Side-chain swaps in an antibody against Peptidase M23

A glutamate on a helix of the target, Peptidase M23 from Corynebacterium, faces a cluster of arginines on the antibody Fv examined here. Nearby, the antibody's CDR-H3 loop lies across a largely nonpolar patch. All structures and outcomes below come from computational prediction, not from measurement.

Target sequence: MITFDEAVEKVFHHRGPLAGAAETETHWLFSASRPDNSIGPTLVNRETGEIEQYDTNPKNWRPVLKQFRAQEPKQMPIPEEFYEEPEHIKAP

Starting antibody: VH: EVQLVESGGGLVQPGRSLRLSCTASGFKFKRRIMDWVRQAPGKGLEWVAEIRYSKGKIHTEYAESVKGRFTISRDDSKSIVYLQMNSLRTEDTALYYCTRARVEIFIDDSTFFLDVWGKGTTVTVSS VL: DIQMTQSPSSVSASVGDRVTITCRASQSISSNLNWYQQKPGKAPKLLIYKANVYQSGVPSRFSGSGSGTDFTLTISSLQPEDFASYFCQQSYNSPFTFGGGTKVEME

Structure prediction before any mutation:
Amino acid sequence: MITFDEAVEKVFHHRGPLAGAAETETHWLFSASRPDNSIGPTLVNRETGEIEQYDTNPKNWRPVLKQFRAQEPKQMPIPEEFYEEPEHIKAP
Amino acid sequence: EVQLVESGGGLVQPGRSLRLSCTASGFKFKRRIMDWVRQAPGKGLEWVAEIRYSKGKIHTEYAESVKGRFTISRDDSKSIVYLQMNSLRTEDTALYYCTRARVEIFIDDSTFFLDVWGKGTTVTVSS
Amino acid sequence: DIQMTQSPSSVSASVGDRVTITCRASQSISSNLNWYQQKPGKAPKLLIYKANVYQSGVPSRFSGSGSGTDFTLTISSLQPEDFASYFCQQSYNSPFTFGGGTKVEME
């Protein structure tokens, strides 16, 4: 079991500054402030605390994100010290 | 400690100009979205102007009531936001708040809000 | 522009009362609604964003709900420090307009 604050710090050291997070019963999904098109989604397993970093191959991450969205995720605020405004302010 | 401190308010006659300043401290000011919000005496809040970056370029936006008369600008080296107010009218009389905006991403959507407020500076436009 | 109609404009209440404040948008804003509290002589402060996401330190007696055009802020048991003005703000489209405010005063 890992807390949200511990996960934020862990992902910050993995991906750098963060602009958003979503939470389900089993996972967090993090959005980096500085996206990198060479890597895919970044999740954290809430039970194990492990970062689940996916590559850009949709075969590897589509089922996981489909399950994540189906669990009715909620928005989680990023603490000030780990936050940076996202580079892409245009359209979601 | 995150702080926004406004200055430059005062009593002026209609048709005159004022420049408000907002000094920011305690956070990384560069690229943060900054807004001005005003509150006329005994009245509610009115959004006035916003300055933001998009792909390294400045974008500004204004309430219709001030468009063409007010100009928002910033100096990132000094961590200051300005509001140049020209052709002032009596209806511009208000307490002017500097605010910091925050954008958070939720999966593929974004959310905007004003998370830090200064204490405001008073502008009175009266003959 | 999106108009935000807030009601009531004021309410007289006693400590322990349940207070409900409503905000209606002139068009759908999805869940893009923020709530701010302004105590007398003080600057506003953010309570809730995106209808029901709570800022750190917001007491559990505050709750936000709604989507589309109709939103509510509820204080389940009013405390002395809750006598203040409350403002909603839509964050769907610029200009990000505020409601007219609701003043919660001691009866």

Antibody residues carry H: for the heavy chain or L: for the light chain, and target residues have no prefix. Numbering is sequential along each chain. Each variant is built from and compared with the parent, meaning the best design so far.

In CDR-H3, H:Glu104 hydrogen-bonds to Gln75 and the backbone of Ile78. Is the H:Glu104 to Leu variant predicted to gain or lose affinity?

Result: Predicted to lose it. The variant cannot be placed reliably on the target, so its contacts are unknown. A leucine side chain makes no hydrogen bonds, which probably accounts for the loss.

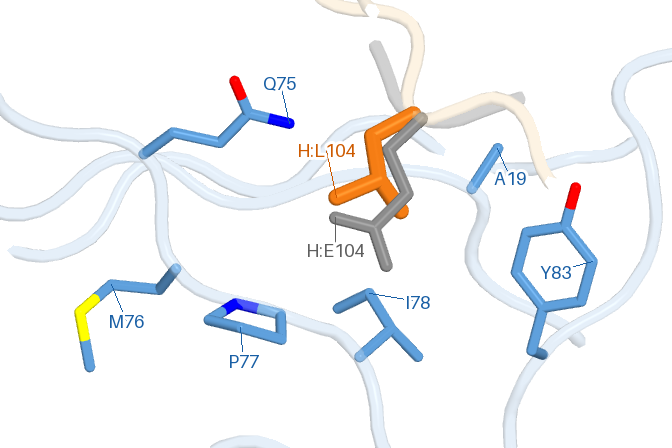
H:Glu104 to Leu, overlaid on the parent's pose, with the old side chain gray, the new one orange and target residues, including Gln75 and Ile78, blue. In every panel, a dashed line is a polar contact in that particular model; the description keeps to bonds found in a majority of the models.

H:Arg32, in CDR-H1, forms a salt bridge with Glu80 and rests against Tyr83. Should H:Arg32 to Val be avoided?

Result: Yes, predicted binding drops. No dependable complex emerges. Valine is short and uncharged, and presumably a poor match for this acidic surface.

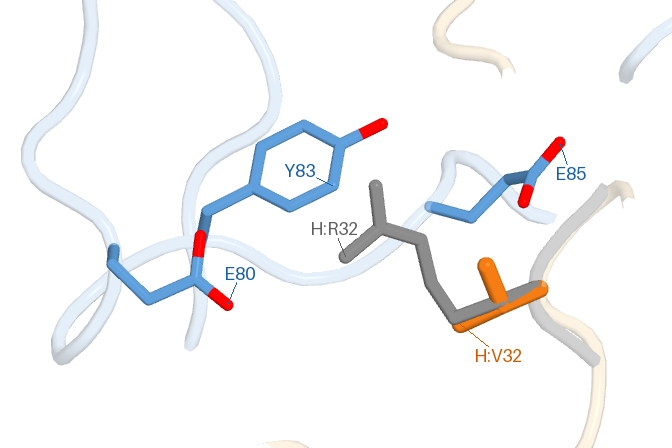
H:Arg32 to Val, overlaid on the parent's pose near Glu80, Tyr83 and Glu85.

H:Arg100, in CDR-H3, also pairs with Glu80. Up, down or flat: how does H:Arg100 to Tyr affect binding?

Result: Down, by prediction. The variant's placement is uncertain, but tyrosine has no positive charge to offer Glu80, and losing that salt bridge is the likely cost.

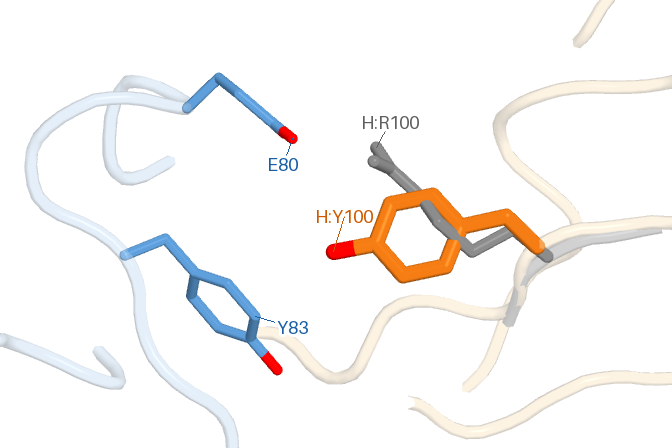
H:Arg100 to Tyr, overlaid on the parent's pose beside Glu80 and Tyr83.

H:Ile33, in CDR-H1, lies against Glu85 and hydrogen-bonds to it through the backbone. Is H:Ile33 to Tyr expected to raise or lower affinity?

Result: Expected to raise it, and this variant becomes the parent. Tyrosine gives up the backbone bond but stays against Glu85 and also reaches Ile89. The larger ring seems to cover more of this target loop.

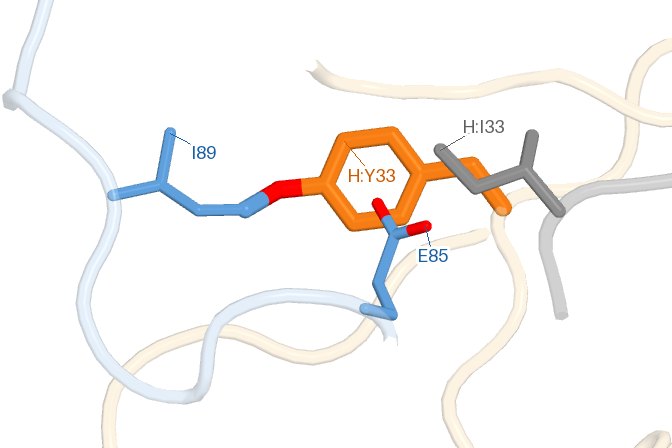
H:Ile33 to Tyr, with Glu85 and Ile89.

In the new parent, H:Arg31 of CDR-H1 makes a salt bridge with Glu87. Is H:Arg31 to Gln a swap to avoid?

Result: Yes, computed binding falls sharply. The model finds no trustworthy arrangement for the complex. Glutamine is long and polar but neutral, which suggests that the charge matters here.

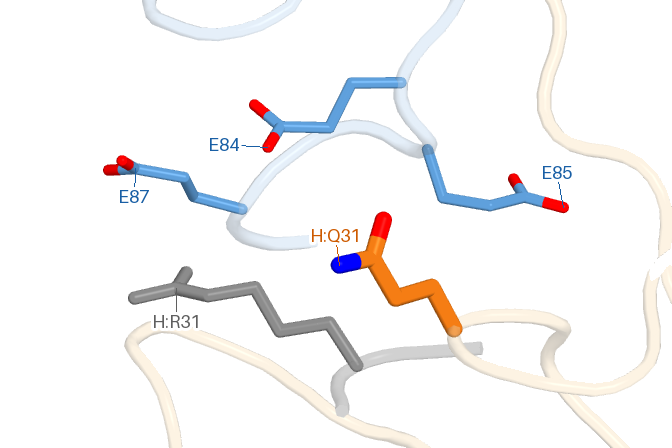
H:Arg31 to Gln, with Glu84, Glu85 and Glu87.

Does binding go up, go down or stay flat with H:Arg31 to Leu, which replaces the same partner of Glu87?

Result: Down in the model, though less steeply than with glutamine. Leucine only grazes Glu85, and the salt bridge is gone. Both neutral replacements point to a need for charge, but the contacts do not explain the gap between them.

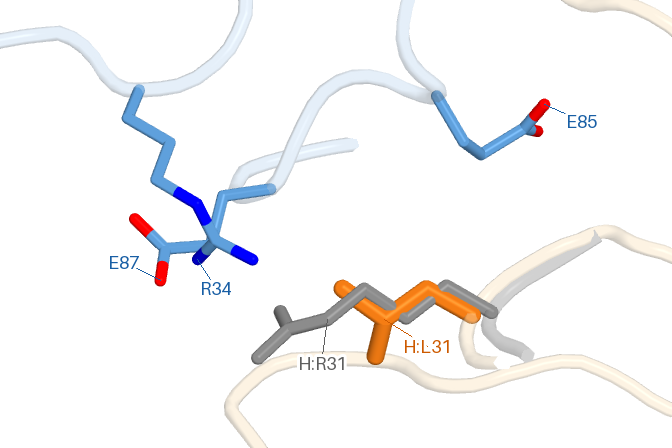
H:Arg31 to Leu, with Arg34, Glu85 and Glu87.

H:Lys28, in CDR-H1, forms a salt bridge with Glu84 while sitting near the like charge of Arg34. Is affinity predicted to rise or fall with H:Lys28 to His?

Result: Predicted to fall a long way. No reliable binding geometry is found. Histidine is shorter and mostly neutral, so losing the attraction to Glu84 may outweigh any relief from repulsion by Arg34.

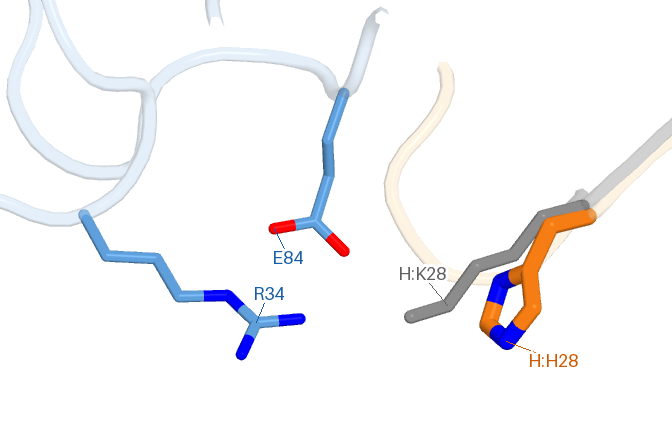
H:Lys28 to His, overlaid on the parent's pose near Arg34 and Glu84.

H:Arg102, in CDR-H3, hydrogen-bonds to the Ile78 backbone, pairs with Glu80 and leans on Tyr83. Should H:Arg102 to Val be avoided?

Result: Yes, binding is expected to drop steeply. The modelled complex is too uncertain to read. Valine lacks arginine's reach, charge and hydrogen-bond donors, so several interactions probably go at once.

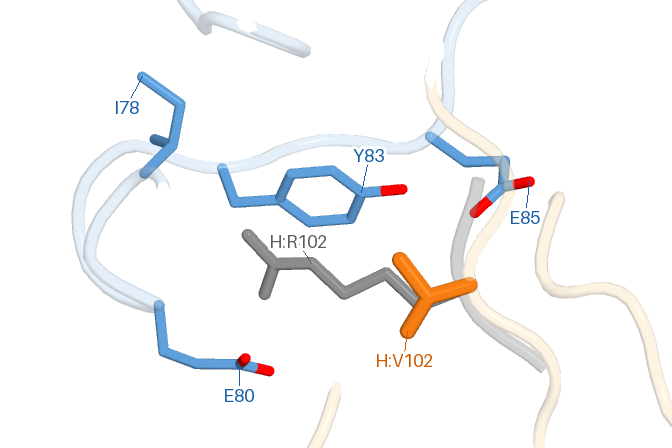
H:Arg102 to Val, overlaid on the parent's pose near Ile78, Glu80 and Tyr83.

H:Phe106, in CDR-H3, nestles among Ala22, Pro73, Lys74 and Gln75. Up, down or flat: where does H:Phe106 to Tyr take binding?

Result: Far down, as computed. The variant has no convincing placement. Tyrosine adds only a hydroxyl, so the pocket may be too snug for it or may bury it without a hydrogen-bond partner.

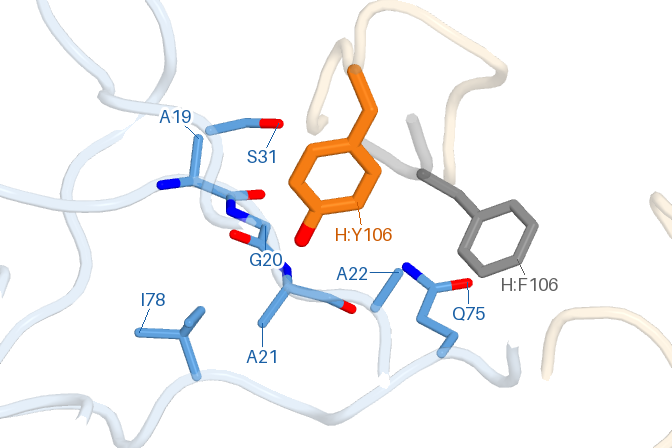
H:Phe106 to Tyr, overlaid on the parent's pose near Ala19, Ala22, Ser31 and Gln75.

Its neighbor H:Ile107 contacts Leu29, Phe68, Arg69 and Pro73. Is the H:Ile107 to Val variant expected to gain or lose affinity?

Result: Expected to lose it. Valine keeps Leu29 and Arg69 but no longer reaches Phe68 or Pro73. Being a carbon smaller, it appears to underfill the patch, and a new contact between H:Arg32 and Glu85 does not make up the difference.

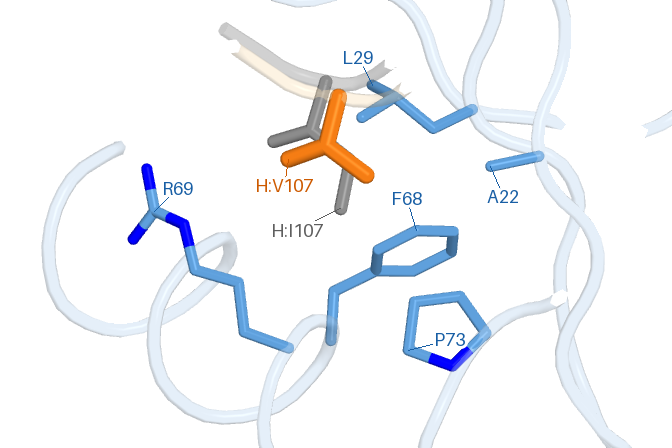
H:Ile107 to Val, with Leu29, Phe68, Arg69 and Pro73.

H:Ala101, in CDR-H3, only brushes Glu85. Is H:Ala101 to Gly a swap to avoid?

Result: No, it boosts predicted binding and joins H:Tyr33 in the parent. Glycine's contact with Glu85 is just as marginal, and H:Arg32 loses its salt bridge with Glu80, so the contacts do not explain the gain. A more flexible backbone might let the loop settle better.

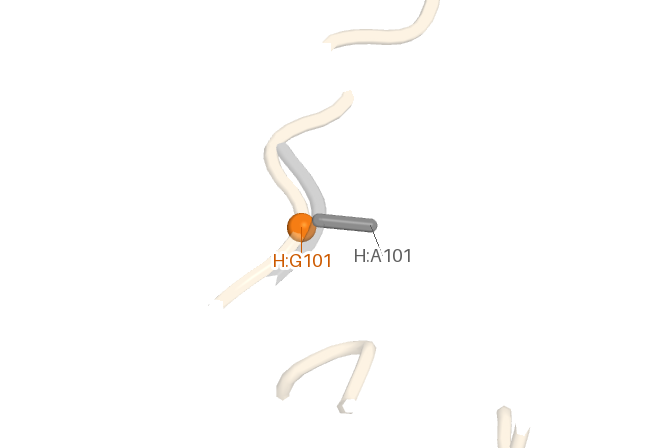
H:Ala101 to Gly, with no target residue close enough to draw.

H:Ile107 still lies against Leu29, Phe68, Arg69 and Pro73. Is binding up, down or flat after H:Ile107 to Leu?

Result: About flat in the prediction, so the parent keeps isoleucine. Leucine holds Phe68, Arg69 and Pro73 but leaves Leu29, while H:Tyr33 slips off Ile89. Taken with the valine result, this suggests that size matters more here than branching.

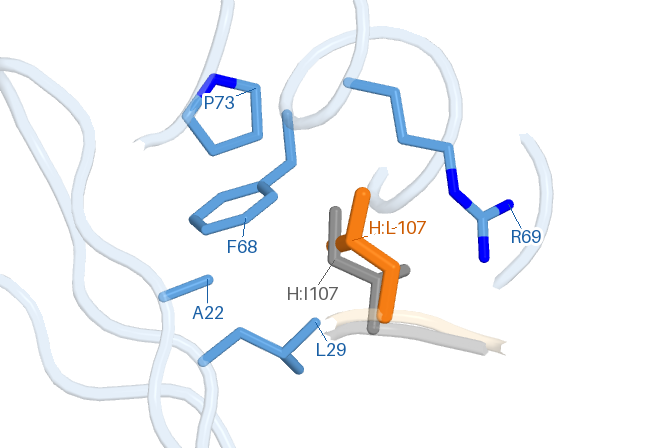
H:Ile107 to Leu, with Leu29, Phe68, Arg69 and Pro73.

H:Arg102 continues to engage the Ile78 backbone, Glu80 and Tyr83. Is H:Arg102 to Trp predicted to raise or lower affinity?

Result: Predicted to lower it greatly. The model cannot settle on how this variant binds. A large ring does about as poorly as small valine, so bulk is apparently no substitute for arginine's flexible stem and charged tip.

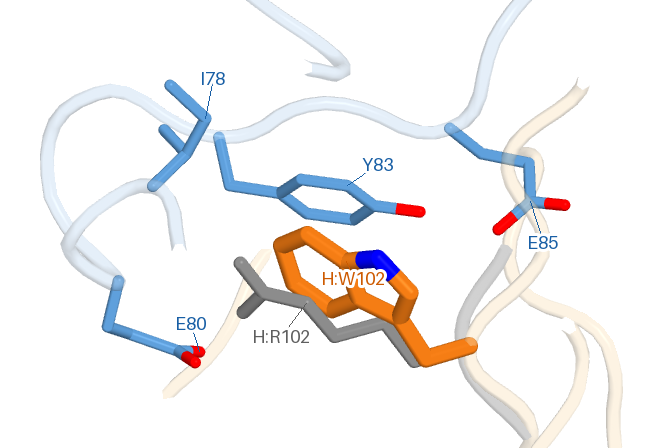
H:Arg102 to Trp, overlaid on the parent's pose near Ile78, Glu80 and Tyr83.

H:Tyr33 spans Glu85 and Ile89. Should H:Tyr33 to Asn be avoided?

Result: Yes, modelled binding drops heavily. Asparagine touches Glu85 and hydrogen-bonds to it, but misses Ile89. Elsewhere, H:Arg32 regains its salt bridge with Glu80 and H:Ile107 loses Pro73. The added polar contacts seem worth less than the ring's broad surface.

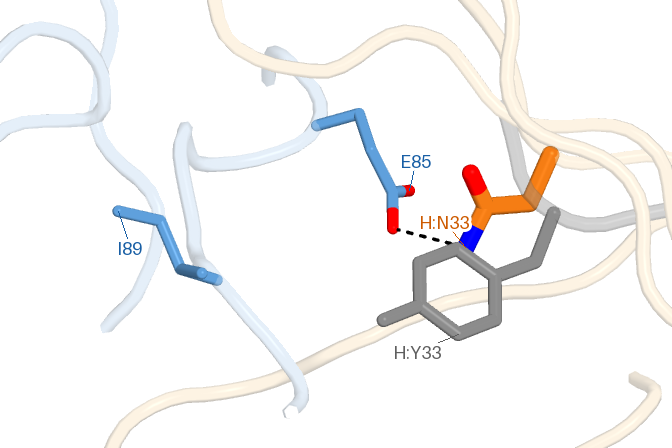
H:Tyr33 to Asn, with Glu85 and Ile89.

H:Thr111, in CDR-H3, makes only glancing contact with Gln75. Up, down or flat: how does H:Thr111 to Ser affect binding?

Result: Up, by prediction, and the swap is carried forward. Serine hydrogen-bonds to Gln75, perhaps because its hydroxyl turns more freely without threonine's methyl group. Other contacts shift too: H:Ile107 gains Ala22, H:Tyr33 loses Ile89, and H:Val103 loses Glu85 and Ile89.

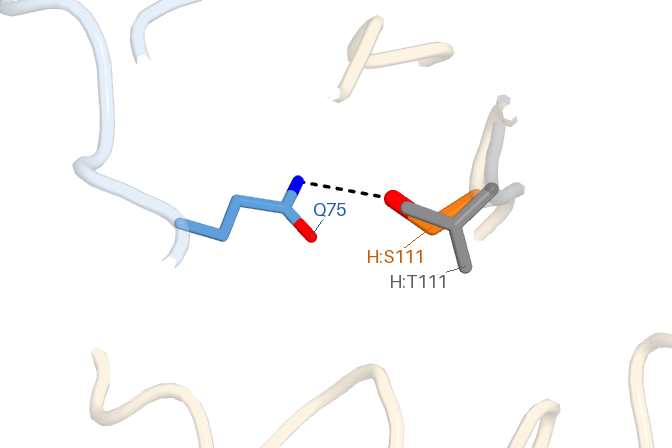
H:Thr111 to Ser, with Gln75.

In this parent, H:Arg102 bonds to the Ile78 backbone and rests on Tyr83. Is affinity expected to rise or fall with H:Arg102 to Lys?

Result: Expected to fall. Lysine keeps the positive charge and the contact with Tyr83 but drops the hydrogen bond. It costs less than valine or tryptophan did, yet arginine's branched tip seems best suited to reach that backbone.

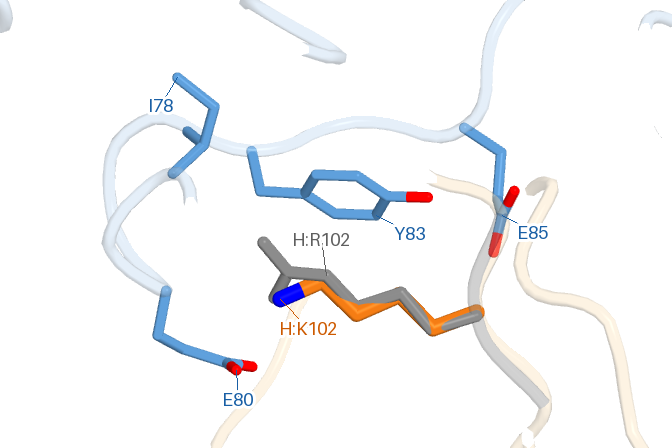
H:Arg102 to Lys, with Ile78, Glu80 and Tyr83.

H:Tyr33 now sits against Glu85 and Ala91. Is H:Tyr33 to Leu a swap to avoid?

Result: Yes, predicted binding is much weaker. Leucine contacts Glu85 and makes a backbone hydrogen bond to it, as isoleucine did, but misses Ala91. H:Ile107 also loses Ala22. Tyrosine's advantage again appears to be its reach along the target loop.

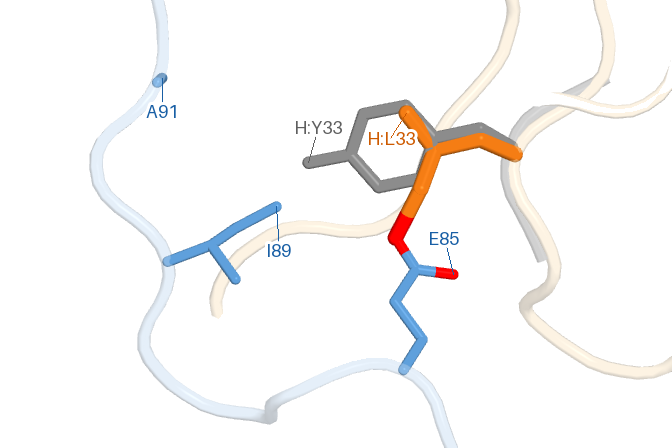
H:Tyr33 to Leu, with Glu85, Ile89 and Ala91.

L:Tyr54, in CDR-L2, has no consistent contact with the target. Does L:Tyr54 to Phe send binding up, send it down or leave it flat?

Result: Roughly flat, as computed, and the parent is unchanged. Phenylalanine just skims Pro77. At this edge of the interface, the hydroxyl probably matters little.

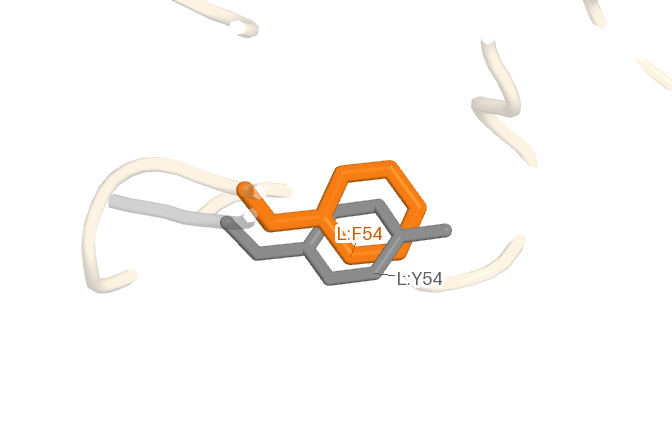
L:Tyr54 to Phe, with no target residue close enough to draw.

The best design overall combines H:Ile33 to Tyr, H:Ala101 to Gly and H:Thr111 to Ser. Its predicted binding ranks far above that of the starting antibody, and its interface is modelled with moderate confidence.

Final antibody: VH: EVQLVESGGGLVQPGRSLRLSCTASGFKFKRRYMDWVRQAPGKGLEWVAEIRYSKGKIHTEYAESVKGRFTISRDDSKSIVYLQMNSLRTEDTALYYCTRGRVEIFIDDSSFFLDVWGKGTTVTVSS VL: DIQMTQSPSSVSASVGDRVTITCRASQSISSNLNWYQQKPGKAPKLLIYKANVYQSGVPSRFSGSGSGTDFTLTISSLQPEDFASYFCQQSYNSPFTFGGGTKVEME

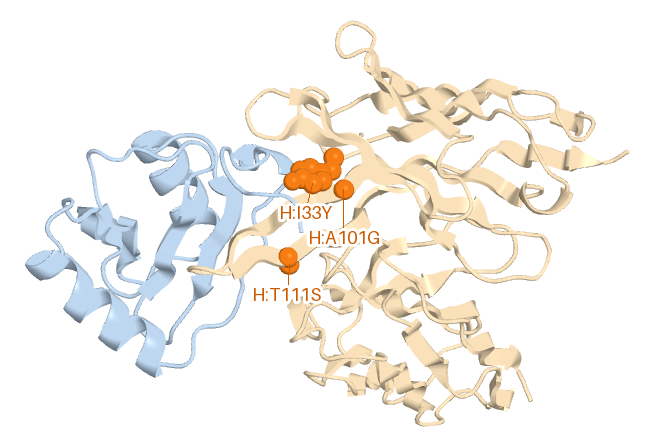
The whole final complex, with the target pale blue, the antibody pale orange and the side chains that differ from the start as orange spheres.

What does this target want from a binder? The predictions favor a CDR-H3 with a closely fitted nonpolar center. That means phenylalanine at H:106, and isoleucine or leucine at H:107 to reach Phe68 and Pro73. H:Val103 and H:Ile105 add packing and backbone hydrogen bonds, though neither is varied here. Around that center the models prefer specific polar partners: H:Arg102 and H:Glu104 for the Ile78 backbone, and H:Glu104 and H:Ser111 for Gln75.

Along the target's acidic stretch from Glu80 to Glu87, the predictions favor long, positive side chains, namely H:Lys28, H:Arg31, H:Arg32 and H:Arg100. They also favor tyrosine at H:33, lying over Glu85 and reaching beyond it, and glycine at H:101, for reasons the contacts leave open. They argue against neutralizing those positive residues, replacing H:Arg102 even with lysine, making H:104 nonpolar, adding a hydroxyl to H:Phe106, or shrinking the side chains at H:33 and H:107.